The binder covers a patch of helices and adjoining loops on diadenosine tetraphosphate hydrolase from Bacteroidota, where nonpolar side chains lie among polar and charged ones.

Target sequence: MITKFDTIEQLANGSPRQRHAYHTLQQHQIMEILTPFDPILAGTVPINIDIESSDLDIICAYQNGRDFQEYLKLHFSGFHQFQLKERFVHNESSVIANFVINDWPIEIFGQIKPSRTQAAVIHMYVEYNLLSIHGEQFRQHIIQLKKQGLKTEPAFAQALGIKGDPYLELLKLYPA

The starting binder is a 64-residue minibinder with three helices: NNGNFSEEELDALFEYYKKRLIAQRGAEFFEKFADFLRALLRMAKKAGLSDEEIDKLVDRFFPQ

A model of the two together, with the target as the first chain:
Amino acid sequence: MITKFDTIEQLANGSPRQRHAYHTLQQHQIMEILTPFDPILAGTVPINIDIESSDLDIICAYQNGRDFQEYLKLHFSGFHQFQLKERFVHNESSVIANFVINDWPIEIFGQIKPSRTQAAVIHMYVEYNLLSIHGEQFRQHIIQLKKQGLKTEPAFAQALGIKGDPYLELLKLYPA
Amino acid sequence: NNGNFSEEELDALFEYYKKRLIAQRGAEFFEKFADFLRALLRMAKKAGLSDEEIDKLVDRFFPQ
Repeated sequence: MITKFDTIEQLANGSPRQRHAYHTLQQHQIMEILTPFDPILAGTVPINIDIESSDLDIICAYQNGRDFQEYLKLHFSGFHQFQLKERFVHNESSVIANFVINDWPIEIFGQIKPSRTQAAVIHMYVEYNLLSIHGEQFRQHIIQLKKQGLKTEPAFAQALGIKGDPYLELLKLYPA
Repeated sequence: NNGNFSEEELDALFEYYKKRLIAQRGAEFFEKFADFLRALLRMAKKAGLSDEEIDKLVDRFFPQ
């Protein structure tokens, strides 16, 4: 089981952008505020494949969507460009908040299921494994594909010759 | 069967690549990524890949 991403502390000693993300999140106690919802910072920054346009994606688990929405409004509605919405896909609801701090776009994405079972976290775990297996040249190759306009999962699929839907296929590589 | 292996077939395939990966990258590397290797082989089994295609896939995912 990958536990490296259970906290954001490893960002404090990473790349300049990772350190800036760490200080941004710490300055406003973002992860601490979200503690009741088991927050995990997912996406490209924690695995060091972000590009200049990358955002901060925080995955949460809630028990009640209305309570979660009110909590997010209470704590985050004062930040620049704050938006909050609810979506329903295949009978699964999600709550999404977006705002900006220190030029970092931040997205908080919640569902009723545990954070570690959510697709964004599983994608990050699989991608982290692949980066660890391959090394720096592969990491730079992924970054270059993303700078050319590919999203992250498509970039991994192209680099590794994975056919089909990258978002579904990469999920299959997560060990149970 | 095209596209399906039994768990016994998957176990045999896993043991073959375990030995190869240990020889190429060492036992500690294998132990760290054993579950990932099994997931990759299961994905390949479900996709119906030939033995040659599985070899190429493993080489892409676990380069020397």

On the target, the patch takes in helical residues N129, L130, S132, I133, H134, L160, E169, K172 and L173, along with loop residues G161, I162, K163 and P175. All structures and binding changes here come from a computer model, and none is measured. Each candidate edits the binder and is compared with the best design so far, which stays in place unless a new one is carried forward.

What does F36→Y/A39→L/R60→A/P63→E do to binding?

Prediction: It is expected to hurt badly, leaving no reliable binding arrangement. Binder F36 and A39 originally meet target L173, R60 hydrogen-bonds to target H134 and L160, and P63 rests against H134. With all these positions changed together, no single edit can be blamed.

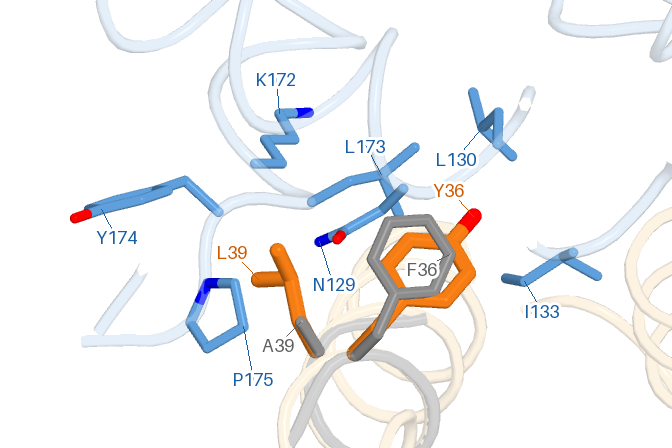
F36→Y/A39→L overlaid on the earlier design near target I133 and L173, with old side chains gray, new ones orange and target residues blue. Only one of the repeated predictions is pictured each time, with dashes for its possible hydrogen bonds; the text counts only contacts that most of the models share.

How does A27→P, in the binder's second helix, fare?

Prediction: No real change is expected. Neither residue makes lasting contact with the target. Proline often disrupts helices, but it may be tolerated this close to the helix's start.

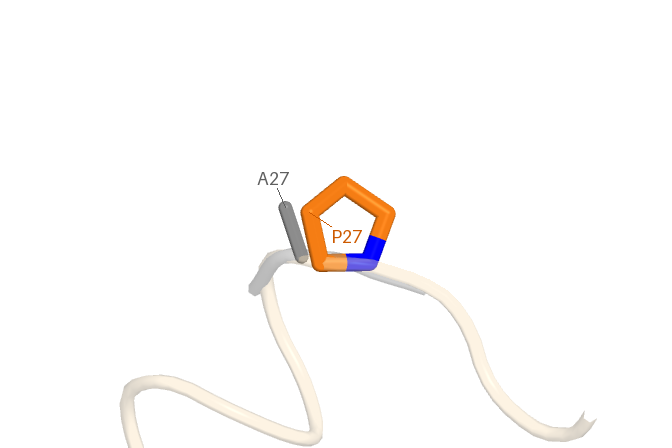
A27→P, with no target residue near enough to draw.

What follows from F5→Y/F33→H/A39→N/M43→K?

Prediction: The set is expected to hurt greatly, and the binder cannot be placed with confidence. Binder F5 lies off the interface, but F33 covers target I133, while A39 and M43 meet target L173. Making these side chains polar plausibly spoils a greasy contact surface.

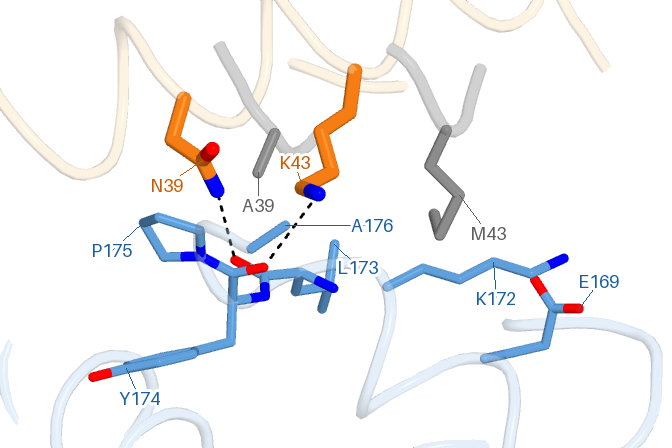
A39→N/M43→K near target E169, K172 and L173.

What happens with F33→Y alone?

Prediction: Binding is expected to stay about the same. Tyrosine keeps the ring against target N129 and I133, though contact with target S132 goes. The position seems to have room for an added hydroxyl.

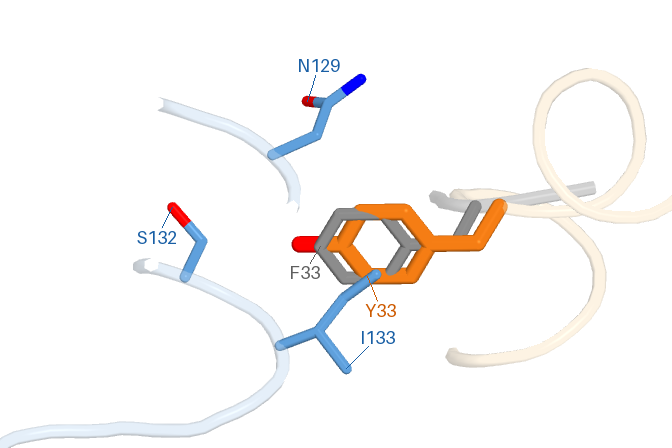
F33→Y beside target N129, S132 and I133.

What about F29→I, in the same helix?

Prediction: This edit is expected to hurt severely. Phenylalanine lies against target I133, and with isoleucine no dependable complex emerges. Both are hydrophobic, so the ring's reach or flat shape probably matters.

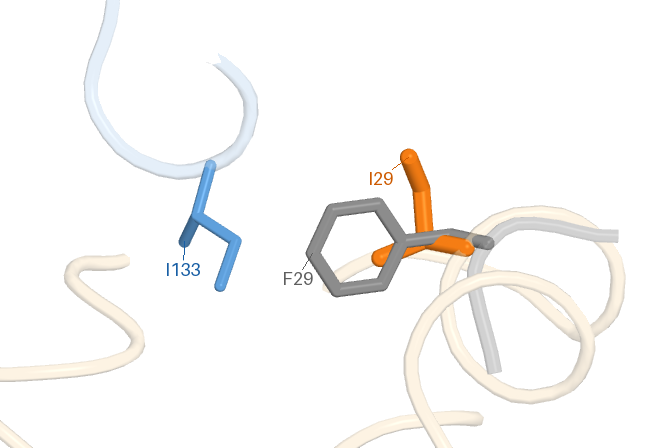
F29→I beside target I133.

How does F61→H, in the binder's third helix, affect binding?

Prediction: It is expected to hurt a great deal, with the binder's placement becoming uncertain. F61 nestles among target L130, L160, I162 and L173, and its backbone hydrogen-bonds to target H134. A smaller, polar ring likely suits this nonpolar cluster poorly.

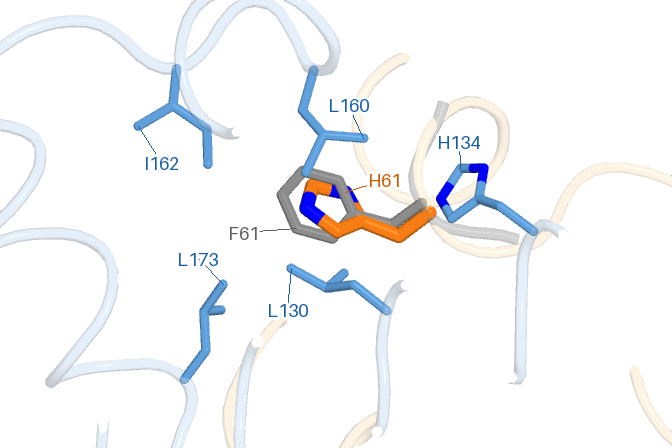
F61→H among target L130, L160, I162 and L173.

What is the effect of D35→E/M43→G/F61→Q/P63→L?

Prediction: Together they are expected to hurt badly, and no credible complex forms. Glycine removes the side chain that meets target K172 and L173, while glutamine puts a polar group in the cluster F61 fills. The residues facing target P175 and H134 also change, so the causes cannot be separated.

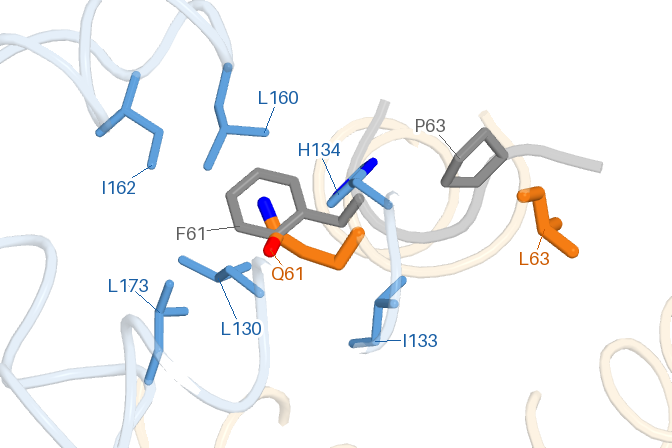
F61→Q/P63→L near target L130, H134 and L160.

And D35→L by itself?

Prediction: The swap is expected to make little difference. Aspartate and leucine both touch target P175, suggesting that this contact is indifferent to charge or greasiness.

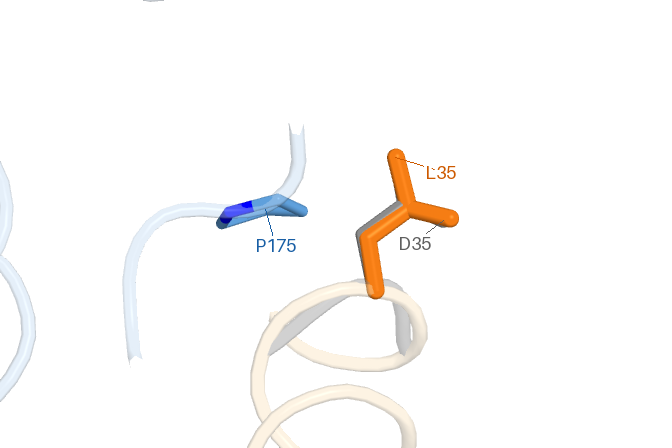
D35→L beside target P175.

Where does R60→M, in the third helix, leave binding?

Prediction: It is expected to hurt. The backbone hydrogen bond to target H134 survives, but arginine's hydrogen bond to the backbone of target L160 gives way to simple nonpolar contact. Methionine's side chain cannot donate that bond, which probably explains the loss.

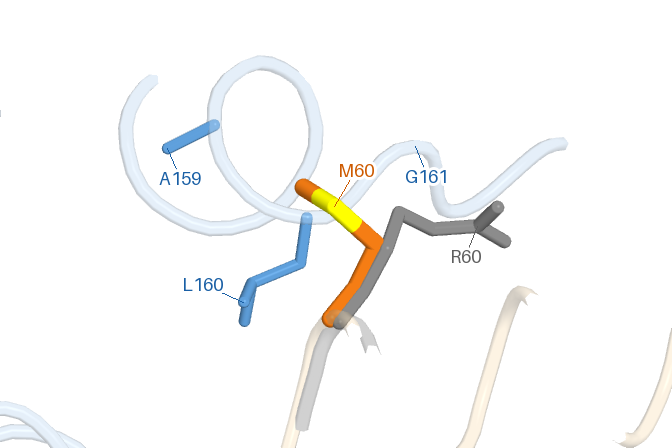
R60→M near target A159, L160 and G161.

How does D35→A/F36→L/M43→N/P63→N compare?

Prediction: This candidate is expected to hurt heavily, yielding no trustworthy arrangement. It shrinks the binder side chains facing target P175 and L130, and puts polar asparagines where M43 meets target L173 and P63 meets target H134. The result does not show which edits are responsible.

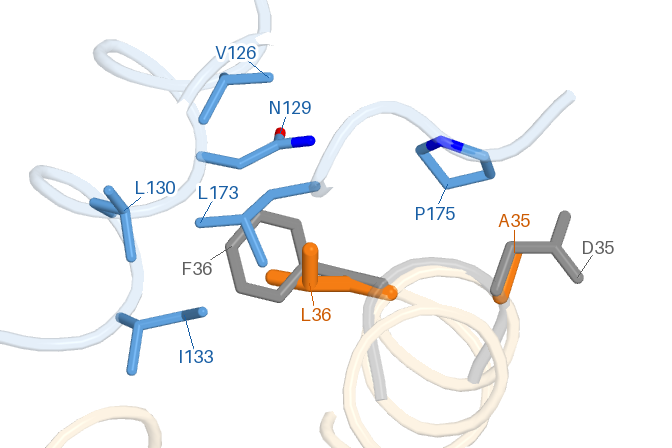
F36→L/D35→A near target L130, I133, L173 and P175.

What does F36→L do on its own?

Prediction: It is expected to help, and it is carried forward. Phenylalanine touches target N129, L130, I133 and L173, whereas leucine keeps only L173; binder M43 also loses target K172. These losses do not explain the gain, though leucine may fit more comfortably. The previous candidate's decline evidently involves its other edits.

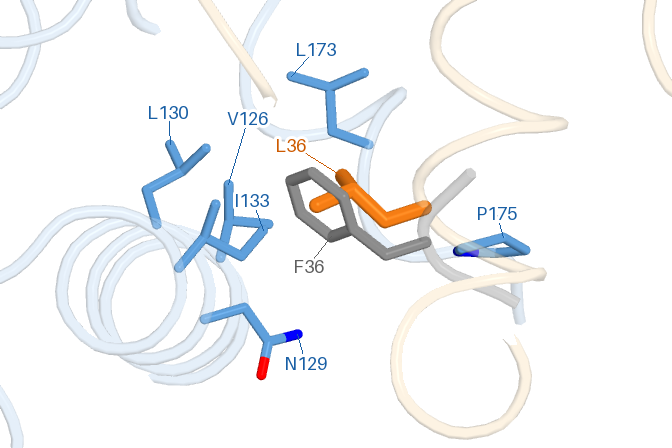
F36→L near target N129, L130, I133 and L173.

What comes of R25→N/L40→A/L57→M/R60→S?

Prediction: The combination is expected to hurt greatly, with no well-defined complex. Binder R25 and R60 hydrogen-bond to the target backbone at I133 and L160, which shorter replacements may not reach. Alanine also trims the side chain at 40 that meets target L173, while binder L57 only grazes the target to begin with.

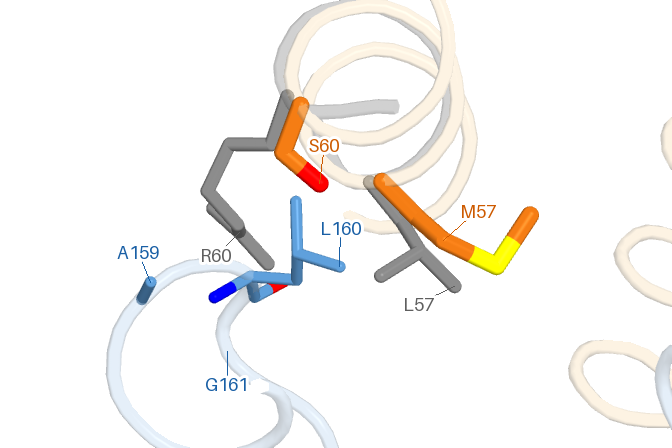
R60→S/L57→M overlaid on the earlier design near target L160 and G161.

How does F33→T fare?

Prediction: Threonine is expected to hurt severely, leaving the binding arrangement unresolved. This small, branched side chain probably cannot span target N129 and I133 as phenylalanine and tyrosine do.

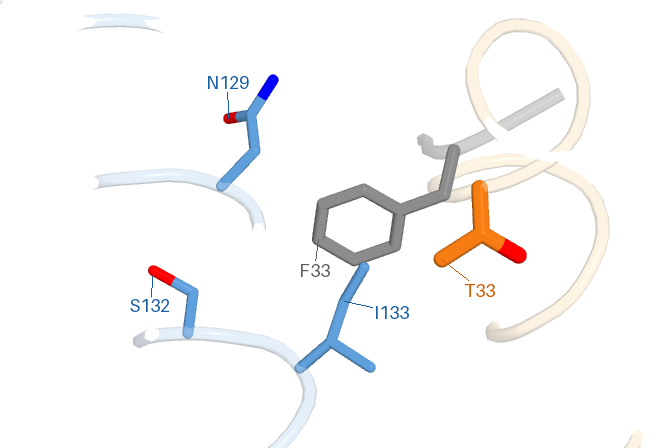
F33→T beside target N129, S132 and I133.

What does the charge reversal K46→E, in the second helix, do?

Prediction: It is expected to help, and it joins F36→L in the best design so far. Lysine has no steady target contact, while glutamate just brushes target K172. A negative charge near that lysine is a plausible benefit, although no salt bridge appears.

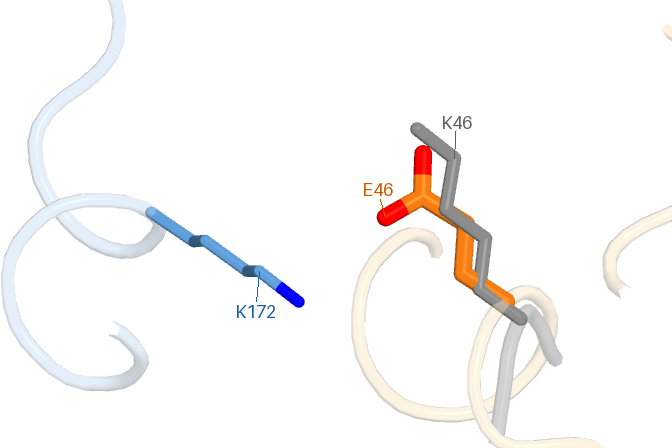
K46→E near target K172.

What happens with F33→A/A39→I/R60→F/F61→I?

Prediction: These edits are expected to hurt badly, and the model finds no convincing placement. They remove the rings facing target I133 and L130, enlarge the side chain beside target L173, and give up arginine's hydrogen-bonding group. Other single edits at 33, 60 and 61 are already unfavorable, so several losses may combine.

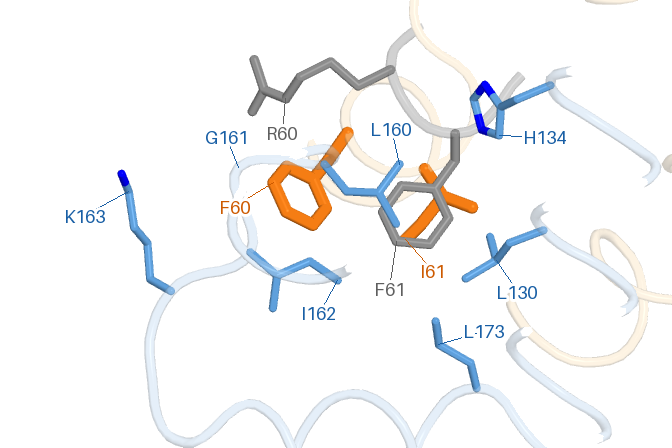
F61→I/R60→F near target L130, H134, L160 and I162.

What about F33→I?

Prediction: Isoleucine is expected to hurt a great deal. It still meets target I133 but loses target N129. Elsewhere, binder R60 loses its backbone hydrogen bond to target H134, and target P175 touches binder D35 in place of A39. Hydrophobicity alone seems insufficient at 33, where a broad ring may help seat the whole binder.

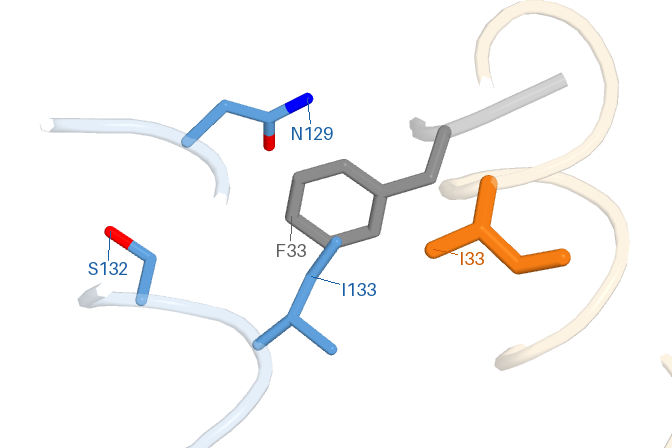
F33→I beside target N129, S132 and I133.

How does M43→E, in the second helix, affect binding?

Prediction: It is expected to hurt heavily. Methionine lies against target E169 and L173. Glutamate forms a salt bridge with target K172, but sits near the like-charged E169 and loses L173. Binder L36 loses L173 too, while F33 gains target S132. Repulsion and lost nonpolar contact probably outweigh the salt bridge.

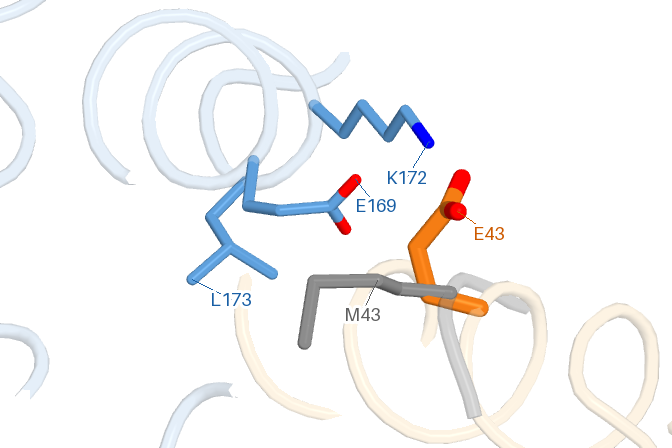
M43→E among target E169, K172 and L173.

What is the effect of R25→F, in the binder's first helix?

Prediction: The edit is expected to hurt severely, and no reliable complex remains. Arginine hydrogen-bonds to the backbone of target I133. Phenylalanine's side chain cannot, suggesting that this polar link helps hold the binder in place.

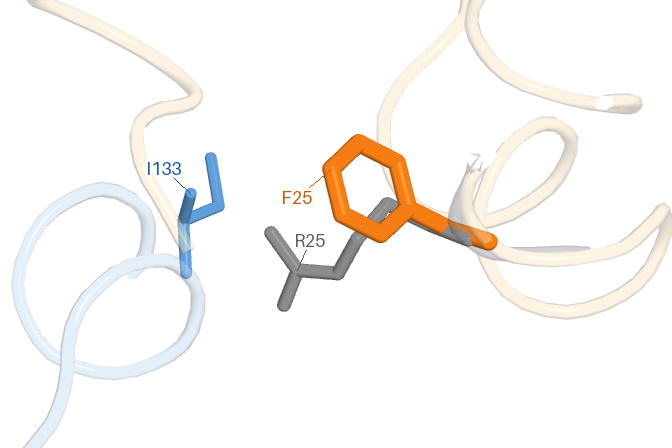
R25→F overlaid on the earlier design beside target I133.

How does N4→D/Y16→K/D35→S/A47→K compare?

Prediction: The set is expected to help, and it is carried forward. Binder positions 4 and 16 have no steady target contact before or after, and S35 only skims target P175. Where A47 makes no lasting contact, K47 forms a salt bridge with target E169 and a hydrogen bond to the backbone of target K163. That is the likeliest source of the gain, but the edit is never tried alone.

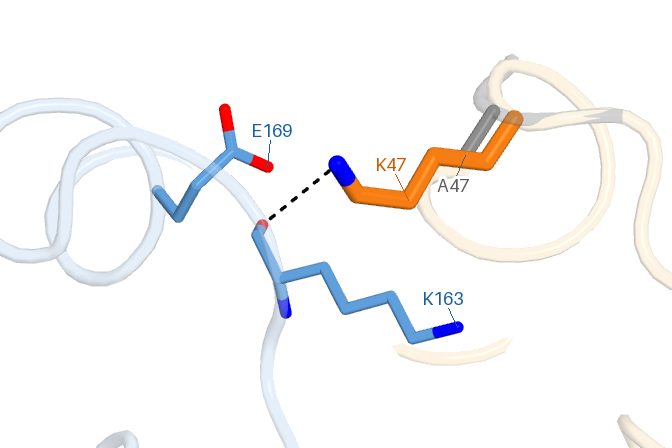
A47→K beside target K163 and E169.

The best design overall carries N4→D/Y16→K/D35→S/F36→L/K46→E/A47→K. Its interface is modelled with confidence, and it is predicted to bind far better than the start.

Final sequence: NNGDFSEEELDALFEKYKKRLIAQRGAEFFEKFASLLRALLRMAKEKGLSDEEIDKLVDRFFPQ

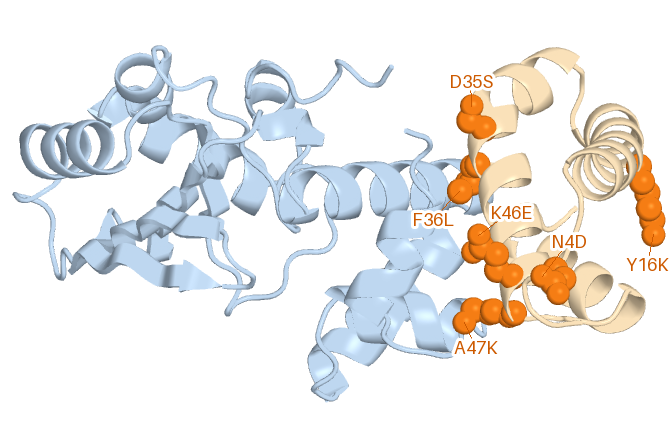
The final complex, with the target pale blue, the binder pale orange and side chains that differ from the start as orange spheres.

For this target, the predictions favor a nonpolar center with polar links around it. On the binder, that means phenylalanine at 29 and phenylalanine or tyrosine at 33 over target I133, and phenylalanine at 61 among target L130, L160, I162 and L173. Leucine is preferred to phenylalanine at 36, where it joins binder A39, L40 and M43 against target L173. Binder F62 and P63 add contact with target I133 and H134, though neither is tested alone.

Around that center, the predictions favor arginines at binder positions 25 and 60 to hydrogen-bond with the target backbone, glutamate at 46 near target K172 and, less certainly, lysine at 47 facing target E169. Positions 27 and 35 tolerate the single edits tried. The changes to avoid are branched side chains in place of the rings at 29 and 33, a polar residue at 61, nonpolar replacements for the two arginines, and a negative charge at 43 beside target E169.